The binder, an antibody Fv, covers a helical surface of the cellobiose-specific phosphotransferase enzyme IIA component, where aliphatic side chains lie among small polar residues, histidines and glutamates.

Target sequence: MDLERDILNLITYSGEATSLSIEAIEYARNGEFAKAEDCFKEADEKLIMAHKVQTSLMHREAAGESFSMSILLVHAQDHLMNSITTNTLAKEFVKVFSELESLKKKGEA

Starting design: VH: QITLKESGPTLVKPTQTLTLTCTFSGFSRSFRYAQVSWIRQPPGKALEWLALIHEDLVLGNNPSLKSRLTVTKDTSKNQVVLTMTNMDPVDTATYYCARFLSLGKFDYWGQGTLVTVSS VL: DIQMTQSPSSLSTSVGDRVTITCRASQGDSEGLAWYQQKPGKAPKLLIYEASTLQSGVASRFSGSGSGTDFTFTISSLQPEDVATYFCQQSFVLPFTFGQGTKLEIK

Here is the predicted structure of the unmutated complex.
């Protein structure tokens, strides 16, 4: 597998995880918590795939393979780090919306 | 929920440049990070993938059409724009935009717009 | 480019019958496969991705299997609303490519 494909996979898996994590926040804001959870399940799958690609690159470098550094490779790393942070924060926002929904139901009871 | 809609001319003369716009509605904050493709279908024929864009970076183009295609993304308008130069009657097709998720899935599609290229 | 070959090109069968459509990739490295339903004048609808995973909201009578170069799409019991053209699509290697389609009709 060449480096160009690995870079593409890192960008795409990471970007998808970010997009799905943000979708989950939107669903939770609208009270659709089951759909938010479906988004997180898929986002987590994409992050697992991105980590596998990154781990493979790290093992190949440790084994002596030399990679040409490029702006696109650096960009892919930025996407990966951003997606992890966004996913973590998105899960916290969904917990906040879940708690708000619970408080609203108690107030109506 | 996410919806996509294609807009642009339905009739183009040979040699002209086609510009199509895909407007992304719903969940506007997720659009910035969404991956979008343009895909076309000539009448009675198989679908043909054209390009994939993430943010403002094109991740890939159909190599047979690469020199004629430009795809841009405007997050402020929730739009992805396809520009295709030097149109020919063989380019007559229904043009779709679709959201892409890795491992082969285009889960949200626009309704498509038929573009006819004729004199 | 990976060529996707579907079989059969058309199929006519009865309500309640089991339907099987196959898709073969020209190279053995193709691992991900999606199946779409397309009705006349409409956009494709995703049914199955990653060869066997059912898309949310899709009826359980639809299923997929296979790996490598050989993939199978199945409707366990054909319903009237399943009249459509069905496509496979690979996304492992750019450019993404689609099968030619299988037109499904009811006798």
């Amino acid at each position: 597998m060449d480096l160009e494909r690995d870079i593409l996979n890192l960008i795409t898996y990471s970007g998808e995880a970010t997009s799905l994590s943000i979708e989950a926040i939107e669903y939770a804001r609208n009270g659709e918590f089951a759909k938010a959870e479906d988004c997180f399940k898929e986002a987590d799958e994409k992050l697992i795939m991105a980590h596998k690609v990154q781990t493979s690159l790290m093992h190949r470098e440790a084994a002596g393979e030399s990679f040409s550094m490029s702006i696109l490779l650096v960009h892919a790393q930025d996407h990966l780090m951003n997606s992890i942070t966004t996913n973590t924060l998105a899960k916290e926002f969904v917990k906040v919306f879940s708690e708000l929904e619970s408080l609203k139901k108690k107030g109506e009871a | 929920q996410i919806t996509l809609k294609e807009s642009g001319p339905t009739l183009v003369k040979p040699t002209q440049t086609l510009t199509l716009t895909c407007t992304f509605s719903g969940f506007s904050r997720s659009f910035r990070y969404a991956q979008v493709s343009w895909i076309r279908q000539p009448p009675g024929k198989a679908l043909e993938w054209l390009a994939l864009i993430h943010e403002d970076l094109v991740l890939g183009n159909n190599p047979s059409l690469k020199s004629r295609l430009t795809v841009t993304k405007d997050t402020s308008k929730n739009q992805v724009v396809l520009t295709m130069t030097n149109m020919d009657p063989v380019d007559t097709a229904t043009y779709y935009c679709a959201r892409f998720l890795s491992l082969g899935k285009f889960d949200y599609w626009g309704q498509g717009t038929l573009v006819t290229v004729s004199s | 480019d990976i060529q996707m070959t579907q079989s059969p090109s058309s199929l006519s069968t009865s309500v309640g019958d089991r339907v099987t459509i196959t898709c073969r990739a020209s190279q053995g490295d193709s691992e991900g496969l999606a199946w779409y339903q397309q009705k006349p004048g409409k956009a494709p609808k995703l049914l199955i991705y990653e060869a066997s995973t059912l898309q949310s909201g899709v009826a359980s009578r639809f299923s997929g299997s296979g790996s490598g170069t050989d993939f199978t799409f199945t409707i366990s019991s054909l319903q009237p609303e399943d009249v459509a053209t069905y496509f496979c699509q690979q996304s492992f290697v750019l450019p993404f490519t689609f099968g030619q389609g299988t037109k499904l009709e009811i006798k």

Binder residues carry HC or LC for the heavy or light chain, and unprefixed residues belong to the target. Numbering is sequential along each chain rather than by an antibody scheme. All structures and outcomes here are computed predictions, untested by experiment. Each step mutates the working design, meaning the best variant so far.

Step 1 is HC S102Y + LC F92D. HC S102, in CDR-H3, rests on Y13 and hydrogen-bonds to E16 through its hydroxyl and to E16 and K46 through backbone interactions. LC F92, in CDR-L3, lies against M1 and R5. In predicted binding, the advantage goes to the working design by a wide margin. The variant has no reliable placement, so its contacts are unknown. Crowding by tyrosine or loss of the phenylalanine's packing could be responsible.

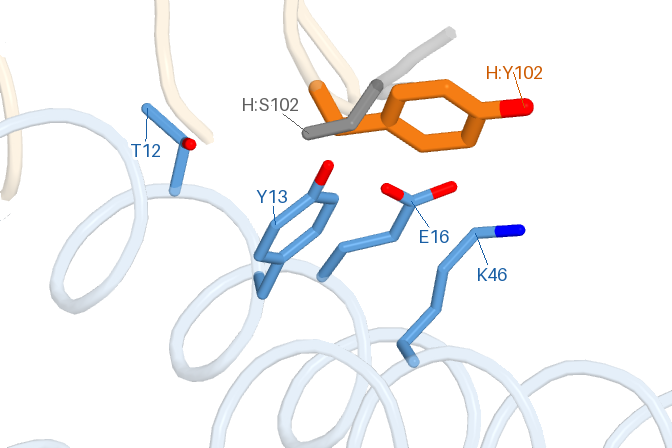
HC S102Y near T12, Y13, E16 and K46, with the old side chain gray, the new one orange and target residues blue. The close-ups each come from a single predicted structure, whose polar contacts are dashed; a bond that most other predictions lack is treated as absent in the text.

Step 2, HC S102R, changes only the serine that bonds to E16. This variant is predicted to bind less tightly than the working design. Its position on the target is uncertain. Arginine could in principle pair with E16, but it is probably too long to stand in for a compact hydroxyl.

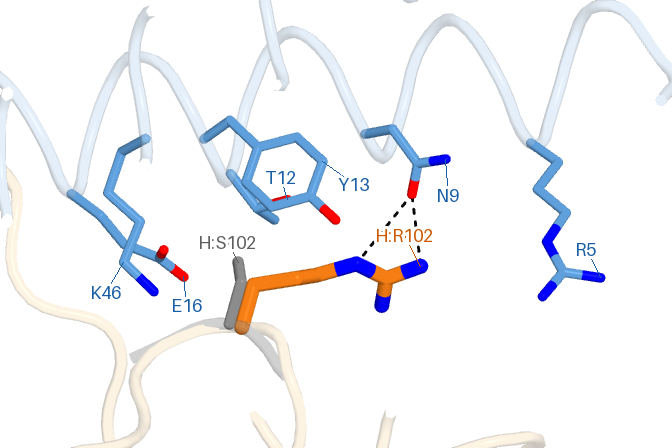
HC S102R with target residues including Y13, E16 and K46.

Step 3 is HC Q35P + HC H54D. HC Q35, in CDR-H1, touches T12 and hydrogen-bonds to E16, while HC H54, in CDR-H2, sits against I11, G15 and H79. The takeaway is that predicted binding improves, and both mutations carry forward. Proline keeps the T12 contact, and aspartate hydrogen-bonds to H75 and H79, plausibly because a carboxylate is a good acceptor for histidine donors. The binder also shifts, bringing HC L57 onto H75 and HC F100 onto T12 as HC F27 leaves E26 and Y27. Neither mutation can be credited alone.

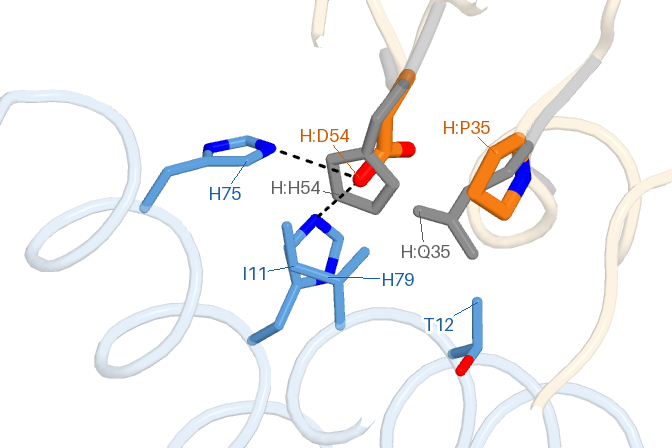
HC Q35P + HC H54D near I11, T12, H75 and H79, with the old binder laid onto the new pose.

Step 4, HC D54I, puts a branched hydrocarbon in place of the carboxylate bonded to H75 and H79. With it introduced, predicted affinity falls sharply. No dependable bound arrangement emerges. Isoleucine's side chain cannot accept hydrogen bonds, which suggests that the links to the histidines matter.

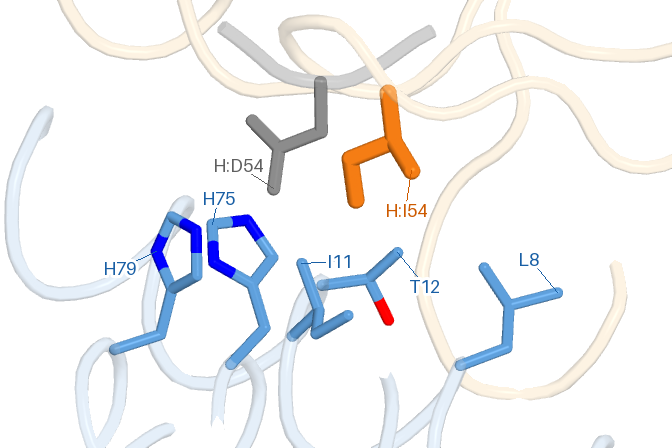
HC D54I near I11, H75 and H79.

Step 5, HC D54L + HC L103F, replaces the same aspartate along with a CDR-H3 leucine that leans on Y13 and makes a backbone hydrogen bond to N9. Modelled affinity is greatly diminished versus the working design. The variant cannot be placed with confidence. Losing the aspartate may be explanation enough, so the phenylalanine's effect remains unknown.

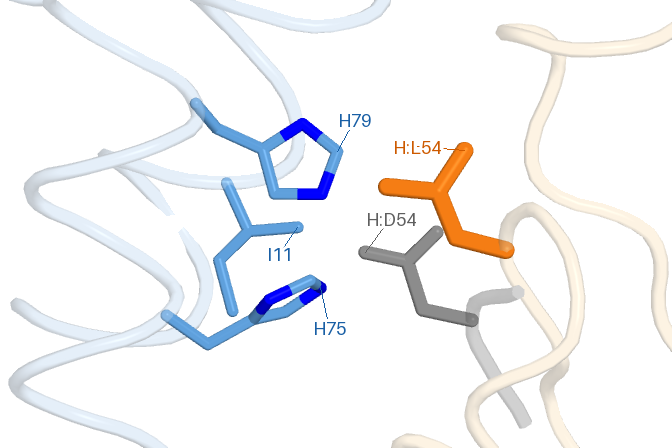
HC D54L beside I11, H75 and H79.

Step 6, HC L101A, shortens a CDR-H3 side chain that lies against E16. Compared with the working design, the variant has the advantage in predicted binding, and the mutation is kept. Alanine only grazes T12 and E16, and HC S102 loses a backbone hydrogen bond to T12, so the contacts do not explain the gain. One possibility is that charged E16 is better off without a bulky nonpolar neighbor.

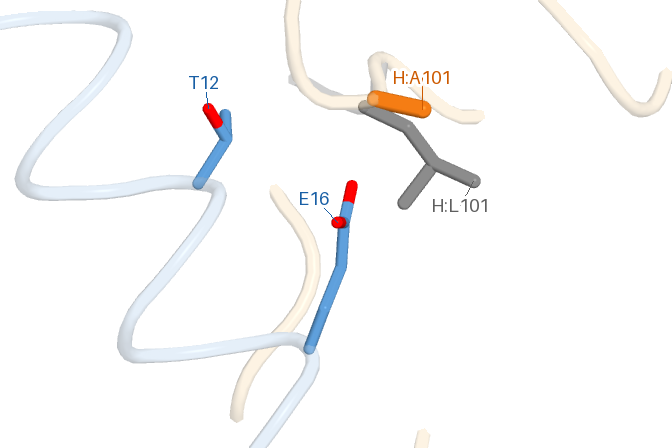
HC L101A beside T12 and E16.

Step 7, HC F100N, swaps the CDR-H3 ring covering L8 and T12 for a small amide. This variant is expected to bind far less tightly than the working design. Asparagine hardly reaches T12, and HC L103 loses its hold on N9 and Y13. New contacts appear elsewhere, including a salt bridge from HC R99 to E23, but they apparently cannot replace the ring's nonpolar packing.

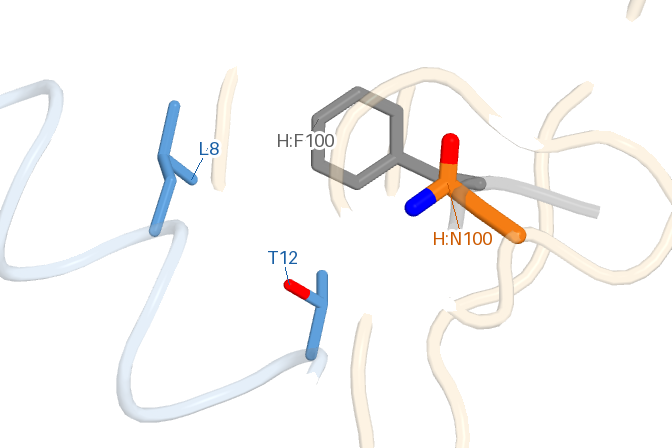
HC F100N beside L8 and T12.

Step 8 is HC A101S + HC S102D. The alanine lightly brushes T12 and E16, while the serine contacts T12 and Y13 and bonds to E16 through backbone and side chain. The upshot is that computed binding deteriorates. HC S101 gains a hydrogen bond to E16 and HC D102 a salt bridge to K46, but the aspartate also sits close to E16. Repulsion between the two acids likely outweighs the additions.

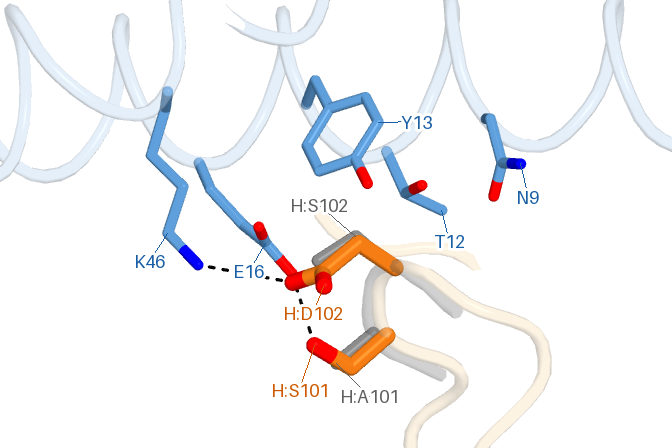
HC A101S + HC S102D near T12, Y13, E16 and K46.

Step 9, HC S102R + LC S91E, changes the serine bonded to E16 and a CDR-L3 serine that just reaches R5. With the pair introduced, predicted affinity drops steeply. There is no trustworthy structure to read contacts from. The arginine was already unfavorable in step 2, and the glutamate may add a cost, though the design has changed in between.

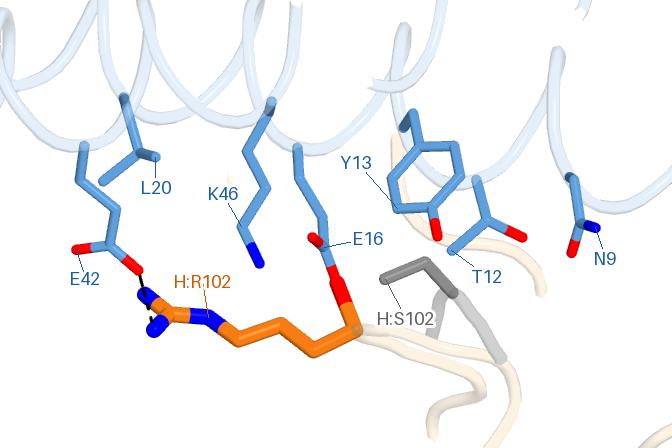
HC S102R with target residues including Y13, E16, E42 and K46.

Step 10 is LC E50D + LC L94K. LC E50, in CDR-L2, forms a salt bridge with R5. LC L94, in CDR-L3, touches E4 and L8 and has a backbone hydrogen bond to E4. Predicted affinity is roughly retained, and the working design stays unchanged. The shorter acid finds no stable partner, lysine only skims E4, and LC F92 settles against R5. Either the lost contacts contribute little or the new one offsets them.

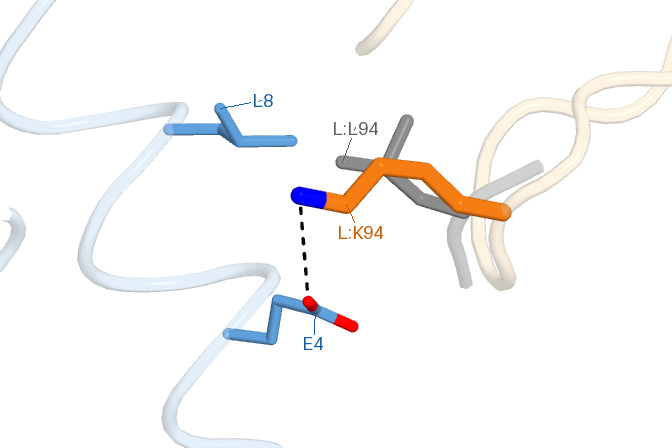
LC L94K beside E4 and L8.

Step 11 is HC Y33L + HC P35M, both in CDR-H1. The tyrosine spans G15, T18 and I22, and the proline meets T12. In modelled binding, the advantage lies with the working design. Leucine reaches only T18. Methionine adds I11, but HC L57 leaves L72, HC F100 leaves L8, and HC L103 loses its bond to N9. Reduced coverage of the helix, displacement by the longer methionine, or both may be the cause.

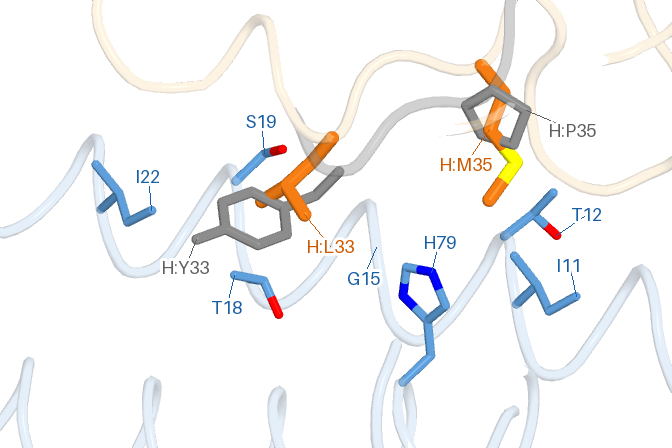
HC Y33L + HC P35M near I11, T12, G15, T18 and I22.

Step 12, HC L59M + HC S102L, alters a CDR-H2 leucine nestled against L8 and I11, together with the serine at E16. The variant is predicted to bind much less tightly than the working design. Its binding geometry is unresolved. Losing the hydroxyl is a likely cause, in line with the other replacements of HC S102, but the methionine's share cannot be separated.

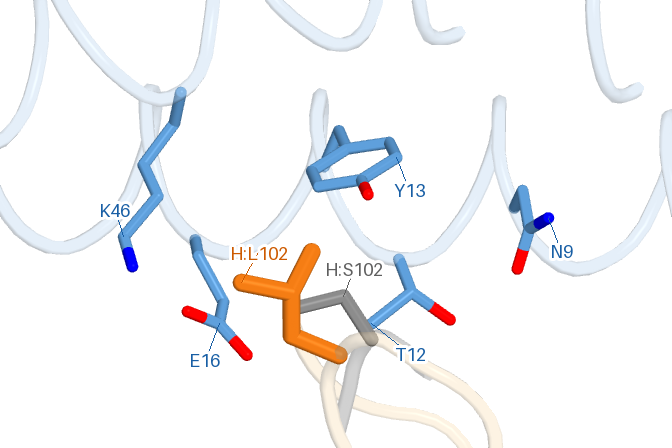
HC S102L near T12, Y13, E16 and K46.

Step 13 is HC S30H + LC L94T. HC S30, in CDR-H1, touches S19 and makes a backbone hydrogen bond to it, while LC L94 does the same with E4 and also contacts L8. The takeaway is stronger predicted binding, and both mutations join the working design. Histidine lies along S19 and L20 and hydrogen-bonds to E23. Threonine gives up L8 but keeps the backbone bond to E4 and adds one from its hydroxyl. Each offers a donor to a glutamate, so either or both may account for the gain.

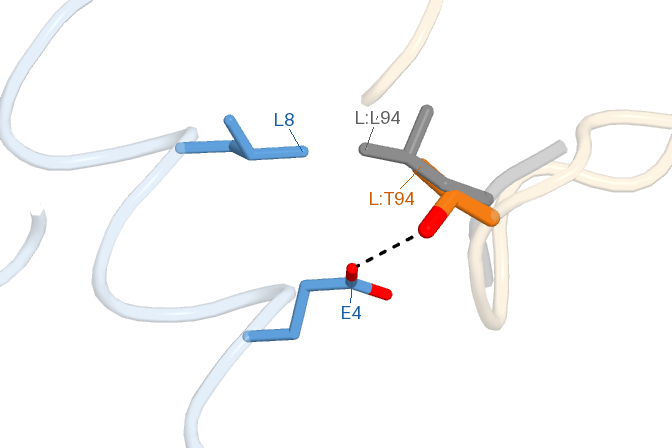
LC L94T beside E4 and L8.

Step 14 is HC L59H + HC F100I. Both original residues rest on L8, with the leucine also on I11 and the phenylalanine on T12. With these mutations in place, computed affinity falls a long way. Histidine contacts L72 instead, isoleucine scarcely meets L8 and T12, and LC T94 loses its backbone bond to E4. Although LC F96 picks up L8, the nonpolar patch is probably less well covered.

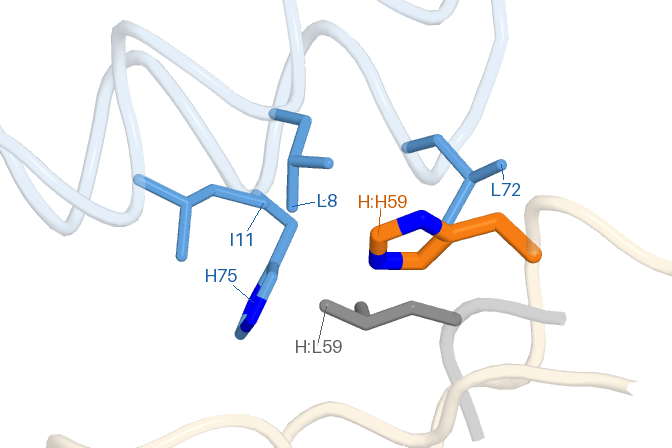
HC L59H near L8, I11, L72 and H75.

Step 15, HC H30I + HC F100V, replaces the histidine at S19, L20 and E23 and the ring over L8 and T12. Expected affinity is severely diminished versus the working design. Isoleucine touches S19 and I22 but cannot bond to E23, and valine makes only glancing contact with L8 and T12. HC L57 also leaves I71, and LC T94 loses its backbone bond to E4. Both mutations may contribute, and the result fits a need for a large side chain at HC position 100.

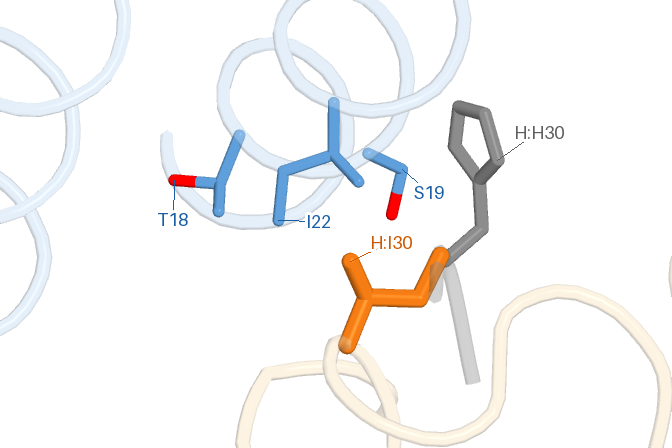
HC H30I near T18, S19 and I22, with the old binder laid onto the new pose.

The best design overall is that of step 13, carrying HC S30H + HC Q35P + HC H54D + HC L101A + LC L94T. It is predicted to bind far better than the starting design.

Final design: VH: QITLKESGPTLVKPTQTLTLTCTFSGFSRHFRYAPVSWIRQPPGKALEWLALIDEDLVLGNNPSLKSRLTVTKDTSKNQVVLTMTNMDPVDTATYYCARFASLGKFDYWGQGTLVTVSS VL: DIQMTQSPSSLSTSVGDRVTITCRASQGDSEGLAWYQQKPGKAPKLLIYEASTLQSGVASRFSGSGSGTDFTFTISSLQPEDVATYFCQQSFVTPFTFGQGTKLEIK

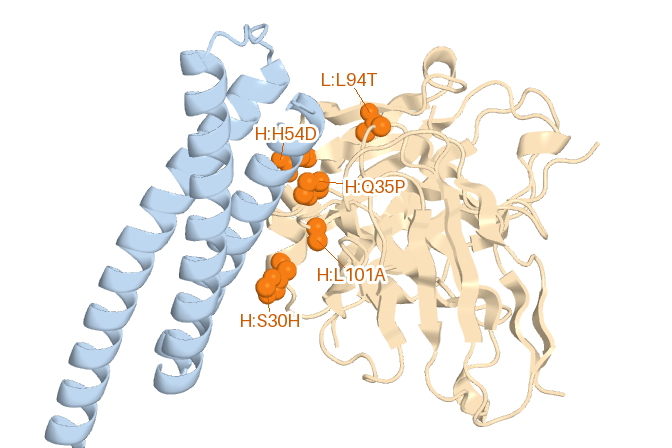
The whole final complex, with the target pale blue, the binder pale orange and side chains that differ from the start as orange spheres.

The predictions favor a binder that covers this target's nonpolar patches and gives the surrounding polar groups matching partners. The large ring of HC F100 and the aliphatic HC L59 cover L8, I11 and T12. HC Y33 lies across the helix from G15 to I22, and HC L57 meets I71, L72 and H75. The best-supported polar choices are an acceptor, HC D54, facing H75 and H79, and a small hydroxyl, HC S102, facing E16, with alanine preferred to leucine at HC position 101. Compact HC P35 and the donors HC H30 and LC T94, facing E23 and E4, are also favored, though each enters only as part of a pair.

The predictions argue against aliphatic replacements for HC D54, smaller side chains in place of HC F100, and bulk or charge in place of HC S102. Salt bridges alone are a poor guide, since predicted binding can fall when one is gained and hold steady when one is lost.